User: The target is a bacterial DUF6922 domain-containing protein: MSTSDKELIHQFSDYLFWDVDRTNLDTERSKVYIIDRVLSHGMLSDWFLIKKIYGNKSIRDVALNLRYLDKYALAFCSAYFGEPIQHFRCYTHTQSNPGHWNY

The starting nanobody, numbered sequentially: QVQLVESGGSLVQPGGSLRLSCAASGRTSSIAAMGWFRQAPGKEREFVAAIRWFFGITNYADSAKGRFTLSRDNTKNTVYLQMNSLKPDDTAVYYCAAQVYSISSGRLTLYDYWGQGTQVTVSS

Predicted structure:
Amino acid sequence: MSTSDKELIHQFSDYLFWDVDRTNLDTERSKVYIIDRVLSHGMLSDWFLIKKIYGNKSIRDVALNLRYLDKYALAFCSAYFGEPIQHFRCYTHTQSNPGHWNY
Amino acid sequence: QVQLVESGGSLVQPGGSLRLSCAASGRTSSIAAMGWFRQAPGKEREFVAAIRWFFGITNYADSAKGRFTLSRDNTKNTVYLQMNSLKPDDTAVYYCAAQVYSISSGRLTLYDYWGQGTQVTVSS
Repeated sequence: MSTSDKELIHQFSDYLFWDVDRTNLDTERSKVYIIDRVLSHGMLSDWFLIKKIYGNKSIRDVALNLRYLDKYALAFCSAYFGEPIQHFRCYTHTQSNPGHWNY
Repeated sequence: QVQLVESGGSLVQPGGSLRLSCAASGRTSSIAAMGWFRQAPGKEREFVAAIRWFFGITNYADSAKGRFTLSRDNTKNTVYLQMNSLKPDDTAVYYCAAQVYSISSGRLTLYDYWGQGTQVTVSS
């Protein structure tokens, strides 16, 4: 959690961390938060960055336990990690007030 | 809250081109997707194109494929719809739409927002 850690955090897309001060993020302590945000609305470059920081196993474990992934992120994670879609926590949860368009 | 403002609607000849813009303001950092729908007189609103922030995935209605291109400007939370080879059937009010994440009781939920629309008329 060093100077290089802060450099990695600055490489993420500026819009991802809209509810926090980016300078307060820590790749270890904020792992679940960072992975969640990349899988919710991160760009492909953000995905490659979490792969570099955390590795596939850590990302998979976090993704399996997230309460919500939209259908594109869920399909991507299922295919990428080779996990049946039914293993994801978000598959069995219903969100109140989902958006009515799904494209 | 998010507000969406469309611009660029105009009268144009068949075969012509037009570029629509939609600028988002307000709590824009949590936008998950933006897109365009259209409604011709006497018809239901129909999907045209959308871009998701997740990996920049774009989707187009069959009527738009090959003629329309959706792009976004991350720095301004603005999306553009470049419409080429316009036909009279493309005449409609074009609405910008956005899906926006909100945190309520520790949960992310998606909310839809709509613009007021911009008129596109394709006529000789």

Advisor: All structures and binding effects here are computed, not measured, and may be mistaken.

User: In CDR2, R52 forms a salt bridge with target D70 and touches target Y72. In CDR3, D112 contacts target G99 and hydrogen-bonds to target H100. Does the R52M+D112N variant lose affinity?

Advisor: Yes, predicted affinity is lost, and no reliable pose emerges. Both mutations remove an interface charge, but their effects cannot be separated.

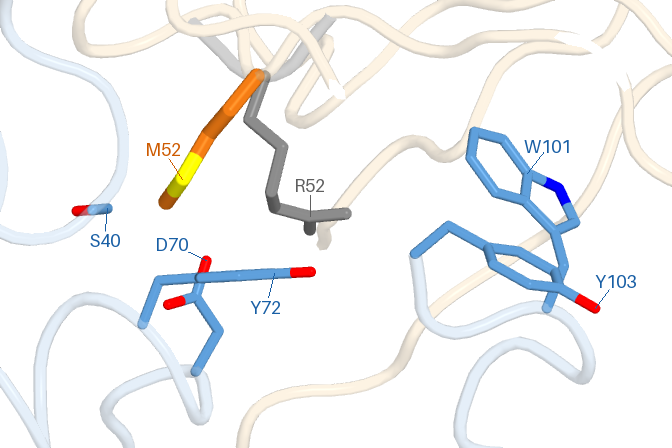
R52M on the earlier pose near target D70 and Y72, with the old side chain gray, the new orange and target residues blue. Here and below, any dashes link polar atoms that lie close in one sampled model; the description keeps to bonds found in a majority of the models.

User: CDR3's Q99 lies against target W101 and hydrogen-bonds to its backbone. Statement: Q99S would impair recognition. True?

Advisor: True, predicted recognition is impaired, leaving the pose uncertain. Serine is probably too short to replace glutamine's contacts.

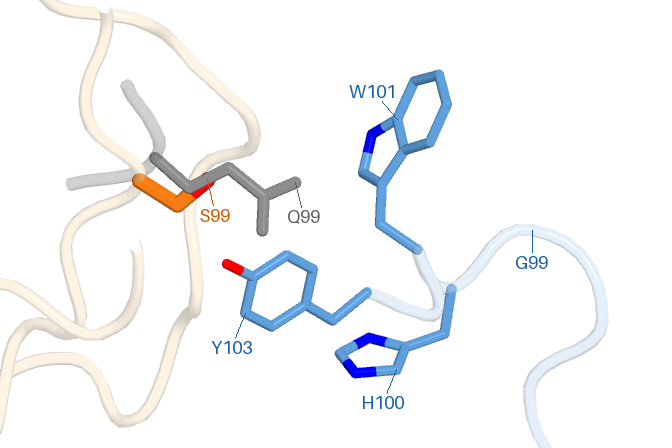
Q99S near target H100 and W101.

User: CDR2's F54 nestles among target L39, Y72, A73 and F76, while CDR3's A98 grazes target W101. Determine whether binding rises after F54I+A98P.

Advisor: No, predicted binding falls sharply, with no dependable pose. Isoleucine may fill that hydrophobic patch poorly, or proline may distort the base of CDR3.

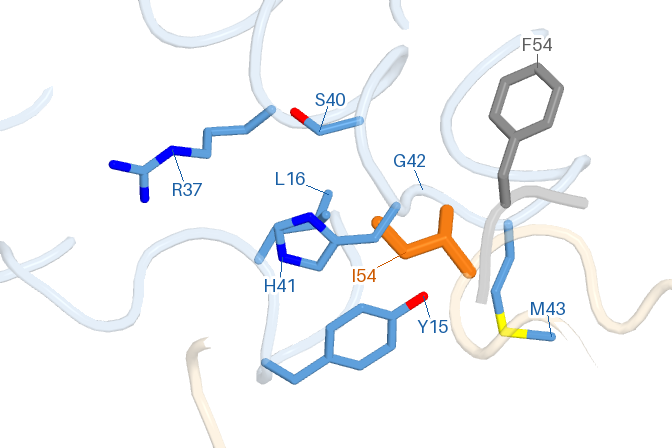
F54I on the earlier pose near target S40, H41 and G42.

User: CDR3's I103 has no steady target contact. Say we engineer in I103E. Gain, loss, or no real change?

Advisor: No real change is predicted. Glutamate finds no lasting partner either, and the incumbent stays.

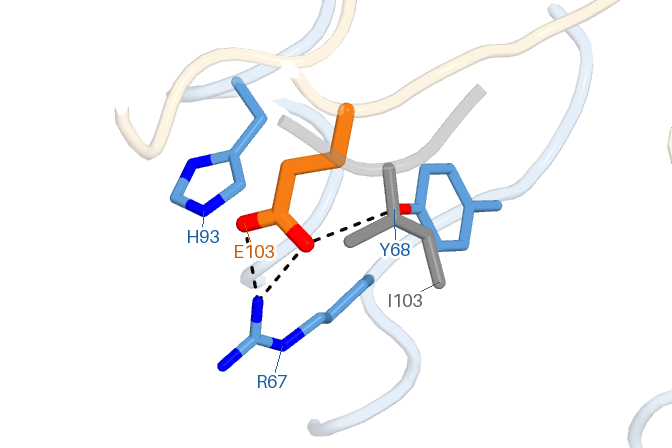
I103E near target R67 and Y68, with the old binder laid onto the new pose.

User: In CDR1, S30 makes no stable contact and A33 touches target W101. Does S30I+A33S lose affinity?

Advisor: Yes, modelled affinity drops and the pose is unresolved. A hydroxyl may be unwelcome beside the tryptophan, though S30I could also be responsible.

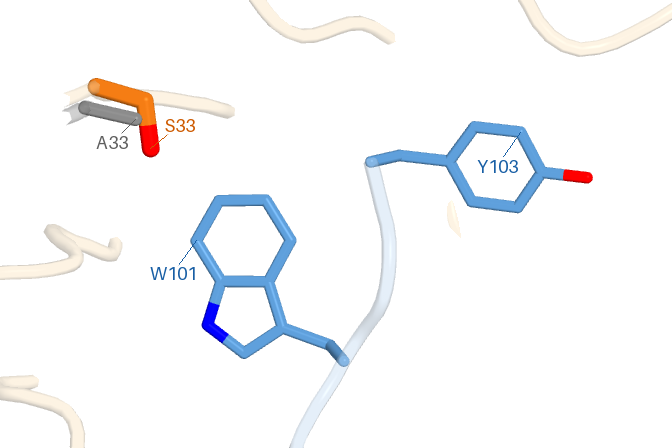
A33S near target W101 and Y103.

User: Back to R52, which pairs with target D70. Statement: R52L would impair recognition. True?

Advisor: True, predicted recognition suffers badly, and no convincing pose forms. Leucine is hydrophobic enough for target Y72 but cannot supply the salt bridge, which is the likely problem.

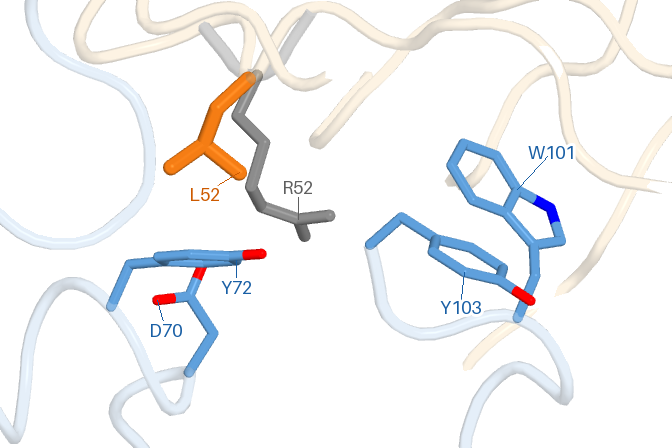
R52L on the earlier pose near target D70 and Y72.

User: In CDR2, A50 touches target W101 and W53 rests on target H41. Determine whether binding rises after A50V+W53M.

Advisor: Yes, predicted binding rises greatly, making this the incumbent. V50 reaches target Y103 as well as W101, and M53 keeps the H41 contact. Elsewhere, binder F54, I103 and G106 gain contacts with target D70, R67 and H93, respectively. Valine may fill spare room and flexible methionine may ease the fit, but this variant cannot apportion credit.

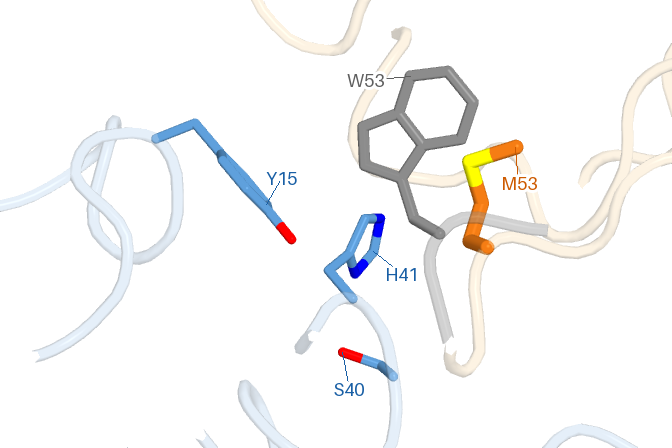
W53M near target S40 and H41.

User: Q99 still holds target W101. Say we engineer Q99S into this new incumbent. Gain, loss, or no real change?

Advisor: A large predicted loss, without a trustworthy pose. The improved CDR2 apparently cannot compensate for shortening glutamine.

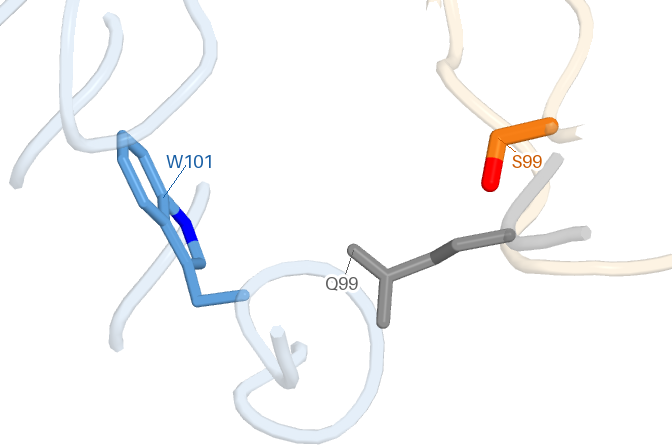
Q99S beside target W101.

User: CDR1's S29 touches target W18 and makes a backbone hydrogen bond to target H41. Does S29T+Q99S, which also alters that W101 contact, lose affinity?

Advisor: Yes, computed affinity drops steeply and the placement is uncertain. Q99S alone does likewise, so this says little about threonine.

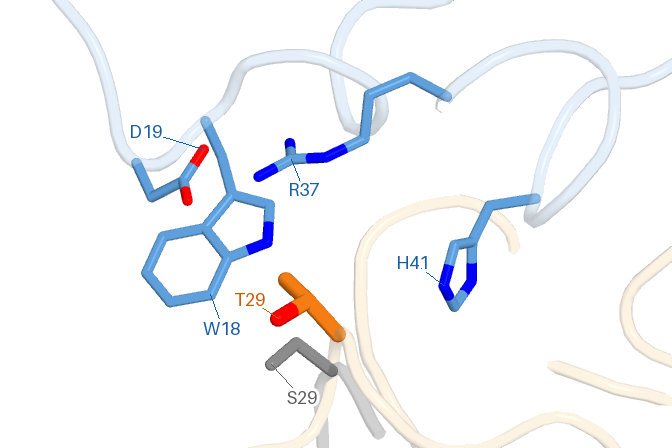
S29T near target W18 and H41.

User: CDR3's L108 sits against target Y68 and T94, and Q99 against target W101. Statement: Q99S+L108V would impair recognition. True?

Advisor: True, predicted recognition is severely impaired, with no settled pose. Q99S could explain that by itself, masking any effect of valine.

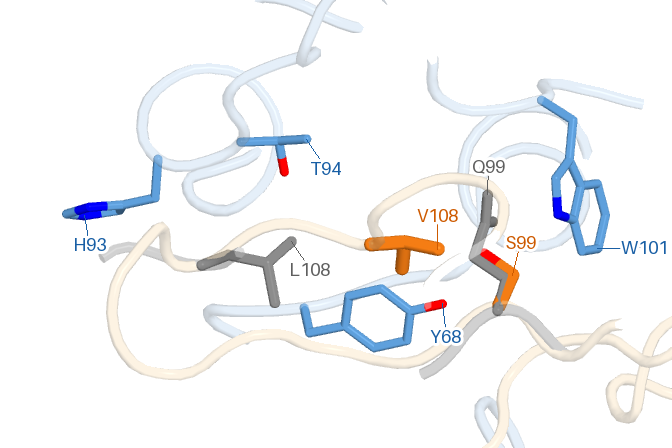
Q99S+L108V on the earlier pose near target Y68, T94 and W101.

User: CDR2's F55 contacts target M43, L44, W47 and F76, and its backbone hydrogen-bonds to that of target G42. Determine whether binding rises after F55P.

Advisor: No, predicted binding falls. Proline retains only F76, and the pose shifts: F54 picks up target M43 and L44, while S29 and M53 lose target H41. Proline lacks both the aromatic ring and a backbone NH, which probably costs packing and hydrogen bonding.

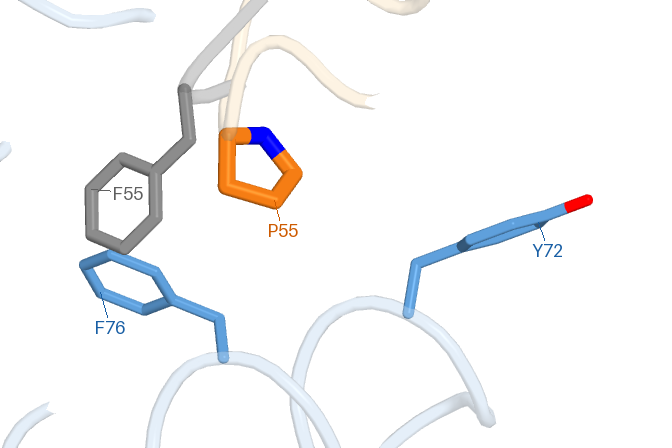
F55P near target Y72 and F76, with the old binder laid onto the new pose.

User: Say we engineer L108V alone, replacing the leucine on target Y68 and T94. Gain, loss, or no real change?

Advisor: A predicted gain, and it becomes the incumbent. Valine keeps those contacts, adds target R67 and H93, and forms backbone hydrogen bonds with target H93 and Q95. Binder L110 also reaches target Y68. A shorter, beta-branched residue favors an extended backbone, plausibly helping CDR3 pair with this stretch.

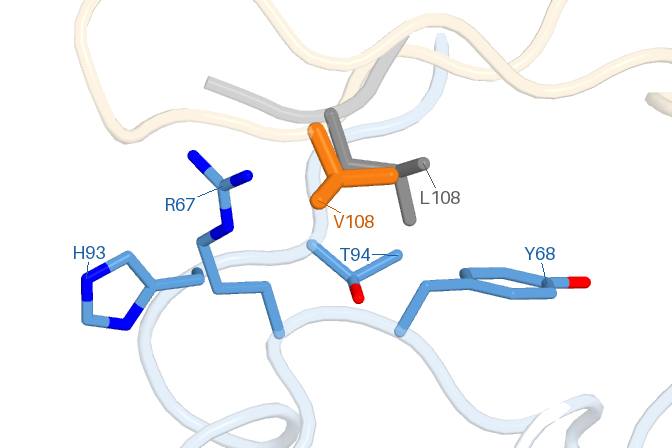
L108V among target R67, Y68, H93 and T94.

User: CDR3's L110 contacts target Y68, T94, S96 and H100, with a backbone hydrogen bond to target Q95. Does L110D lose affinity?

Advisor: Yes, the predicted loss is large, and no credible pose remains. Aspartate likely sacrifices nonpolar packing while putting a charge in a sheltered spot.

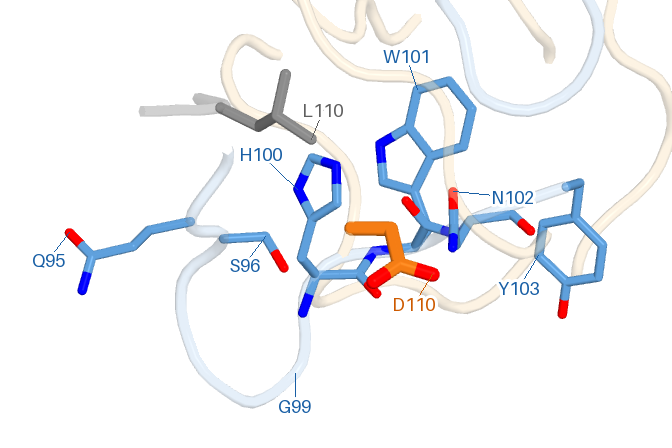
L110D on the earlier pose near target Q95, S96 and H100.

User: Neighboring T109 only brushes target Q95. Statement: T109I would impair recognition. True?

Advisor: Not true; predicted recognition stays steady, and the incumbent stands. Isoleucine skims target Q95 and N97, suggesting a peripheral side chain. Hydrogen bonds appear from L110 and D112 to the target, while one from F54 disappears.

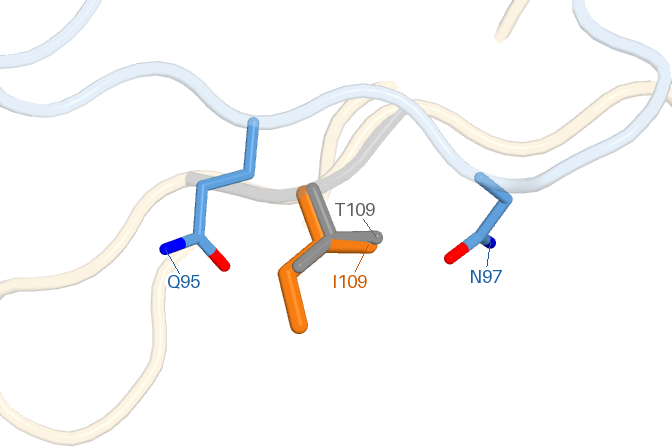
T109I near target Q95 and N97.

User: A98 grazes target W101, and Q99 now packs and hydrogen-bonds with target H100 and W101. Determine whether binding rises after A98T+Q99S.

Advisor: No, modelled binding falls heavily, with no clear pose. Every variant containing Q99S has fared worse, so A98T need not be the cause.

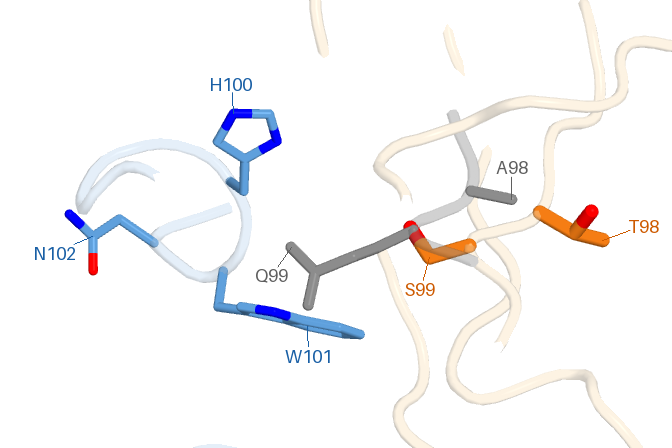
A98T+Q99S near target H100 and W101.

User: M53 rests on target H41. Say we restore tryptophan with M53W. Gain, loss, or no real change?

Advisor: A predicted loss. Tryptophan still touches H41, and CDR3 gains contacts with target N97 and W101. However, F54 loses its backbone bond to target S40, and G106 and V108 lose contacts with target H93. The bulky ring may alter how the nanobody sits, suggesting that methionine contributed to the earlier gain.

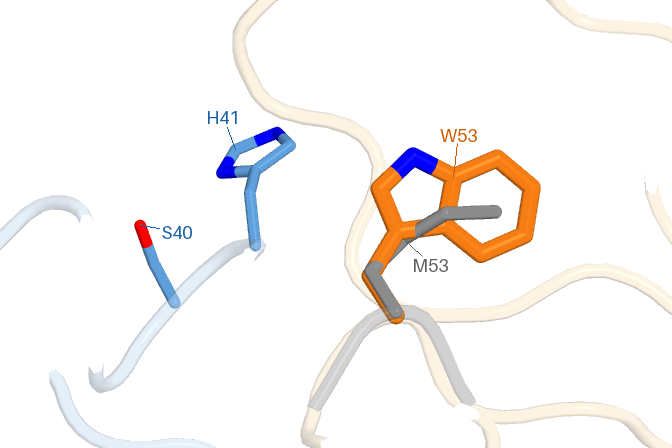
M53W near target S40 and H41.

User: R52 bridges to target D70 and touches target Y72, but also lies near positively charged target K71. Does R52N lose affinity?

Advisor: Yes, predicted affinity plunges and the pose is undetermined. Any relief from repulsion seems outweighed by losing the salt bridge. With polar asparagine and nonpolar leucine both unfavorable, arginine's charge and reach probably matter.

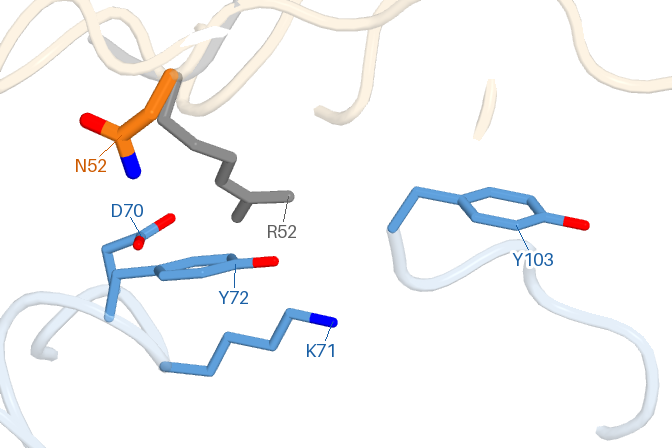
R52N on the earlier pose near target D70, K71 and Y72.

User: CDR3's Y101 leans on target Y68. Statement: Y101K would impair recognition. True?

Advisor: Not true; predicted recognition holds about level, so the incumbent remains. Nearby contacts rearrange, but lysine still touches Y68, its long hydrocarbon stem perhaps substituting for the ring.

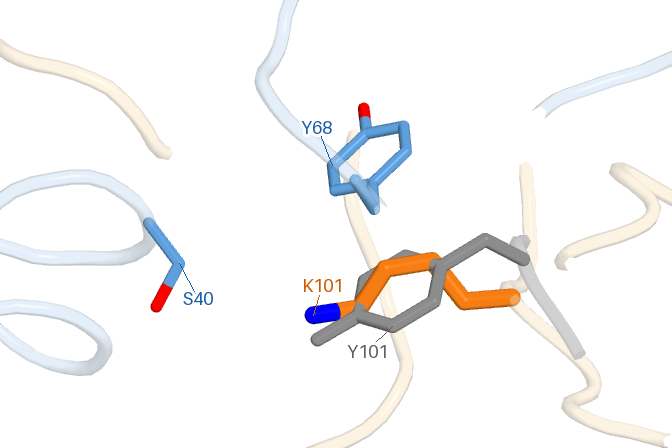
Y101K beside target Y68.

User: CDR3's Y111 lightly touches target N97 and H100. Determine whether binding rises after Y111R.

Advisor: No, predicted binding falls. Arginine makes no steady contact, F54 loses target D70, and N59 loses its hydrogen bond to target Y103. Tyrosine's faint contacts do not explain this; it may support the loop's shape.

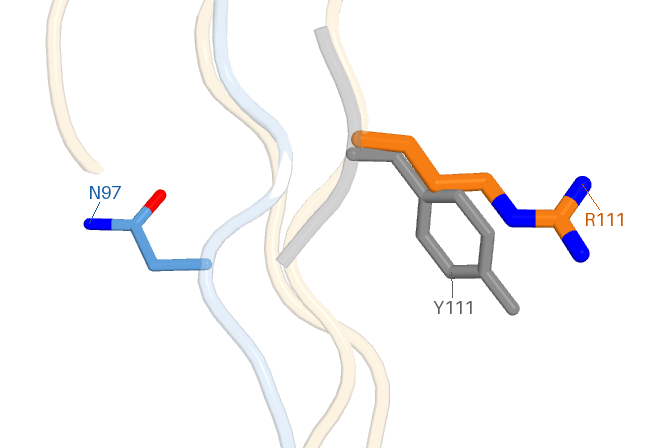
Y111R near target N97.

User: Which design is best overall, and what does this target want?

Advisor: The best carries A50V+W53M+L108V, with a confidently modelled interface and far better predicted binding than the start: QVQLVESGGSLVQPGGSLRLSCAASGRTSSIAAMGWFRQAPGKEREFVAVIRMFFGITNYADSAKGRFTLSRDNTKNTVYLQMNSLKPDDTAVYYCAAQVYSISSGRVTLYDYWGQGTQVTVSS

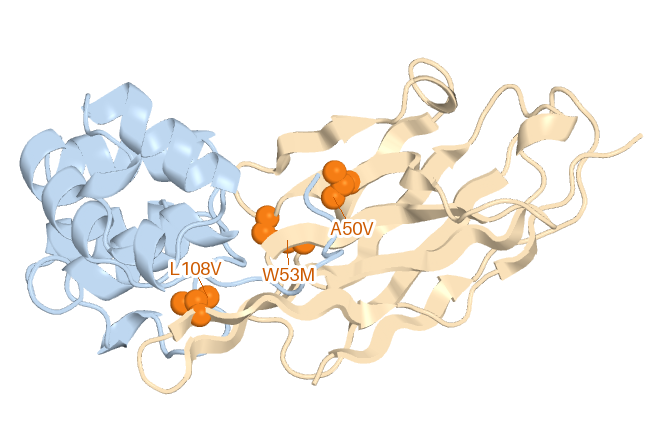
The final complex, with the target pale blue, the binder pale orange and side chains differing from the start as orange spheres.

The predictions favor enclosing target W101 and Y103 with small residues at binder 33 and 50 and the framework aromatics F37, F47 and W114. Glutamine at 99 and aspartate at 112 supply hydrogen bonds to target H100 and W101.

In CDR2, they favor arginine at 52 for target D70, methionine over tryptophan at 53, and phenylalanines at 54 and 55 for the hydrophobic surface around target F76. The cases for A33, V50, F54 and D112 rest on contacts and combined mutations only.

In CDR3, they favor valine at 108 and leucine at 110, packing against target Y68 and pairing with the target backbone from H93 to Q95. Binder positions 101, 103 and 109 tolerate the substitutions tried. The changes to avoid are neutralizing R52, shortening Q99, placing proline at 55, and introducing aspartate at 110 or arginine at 111.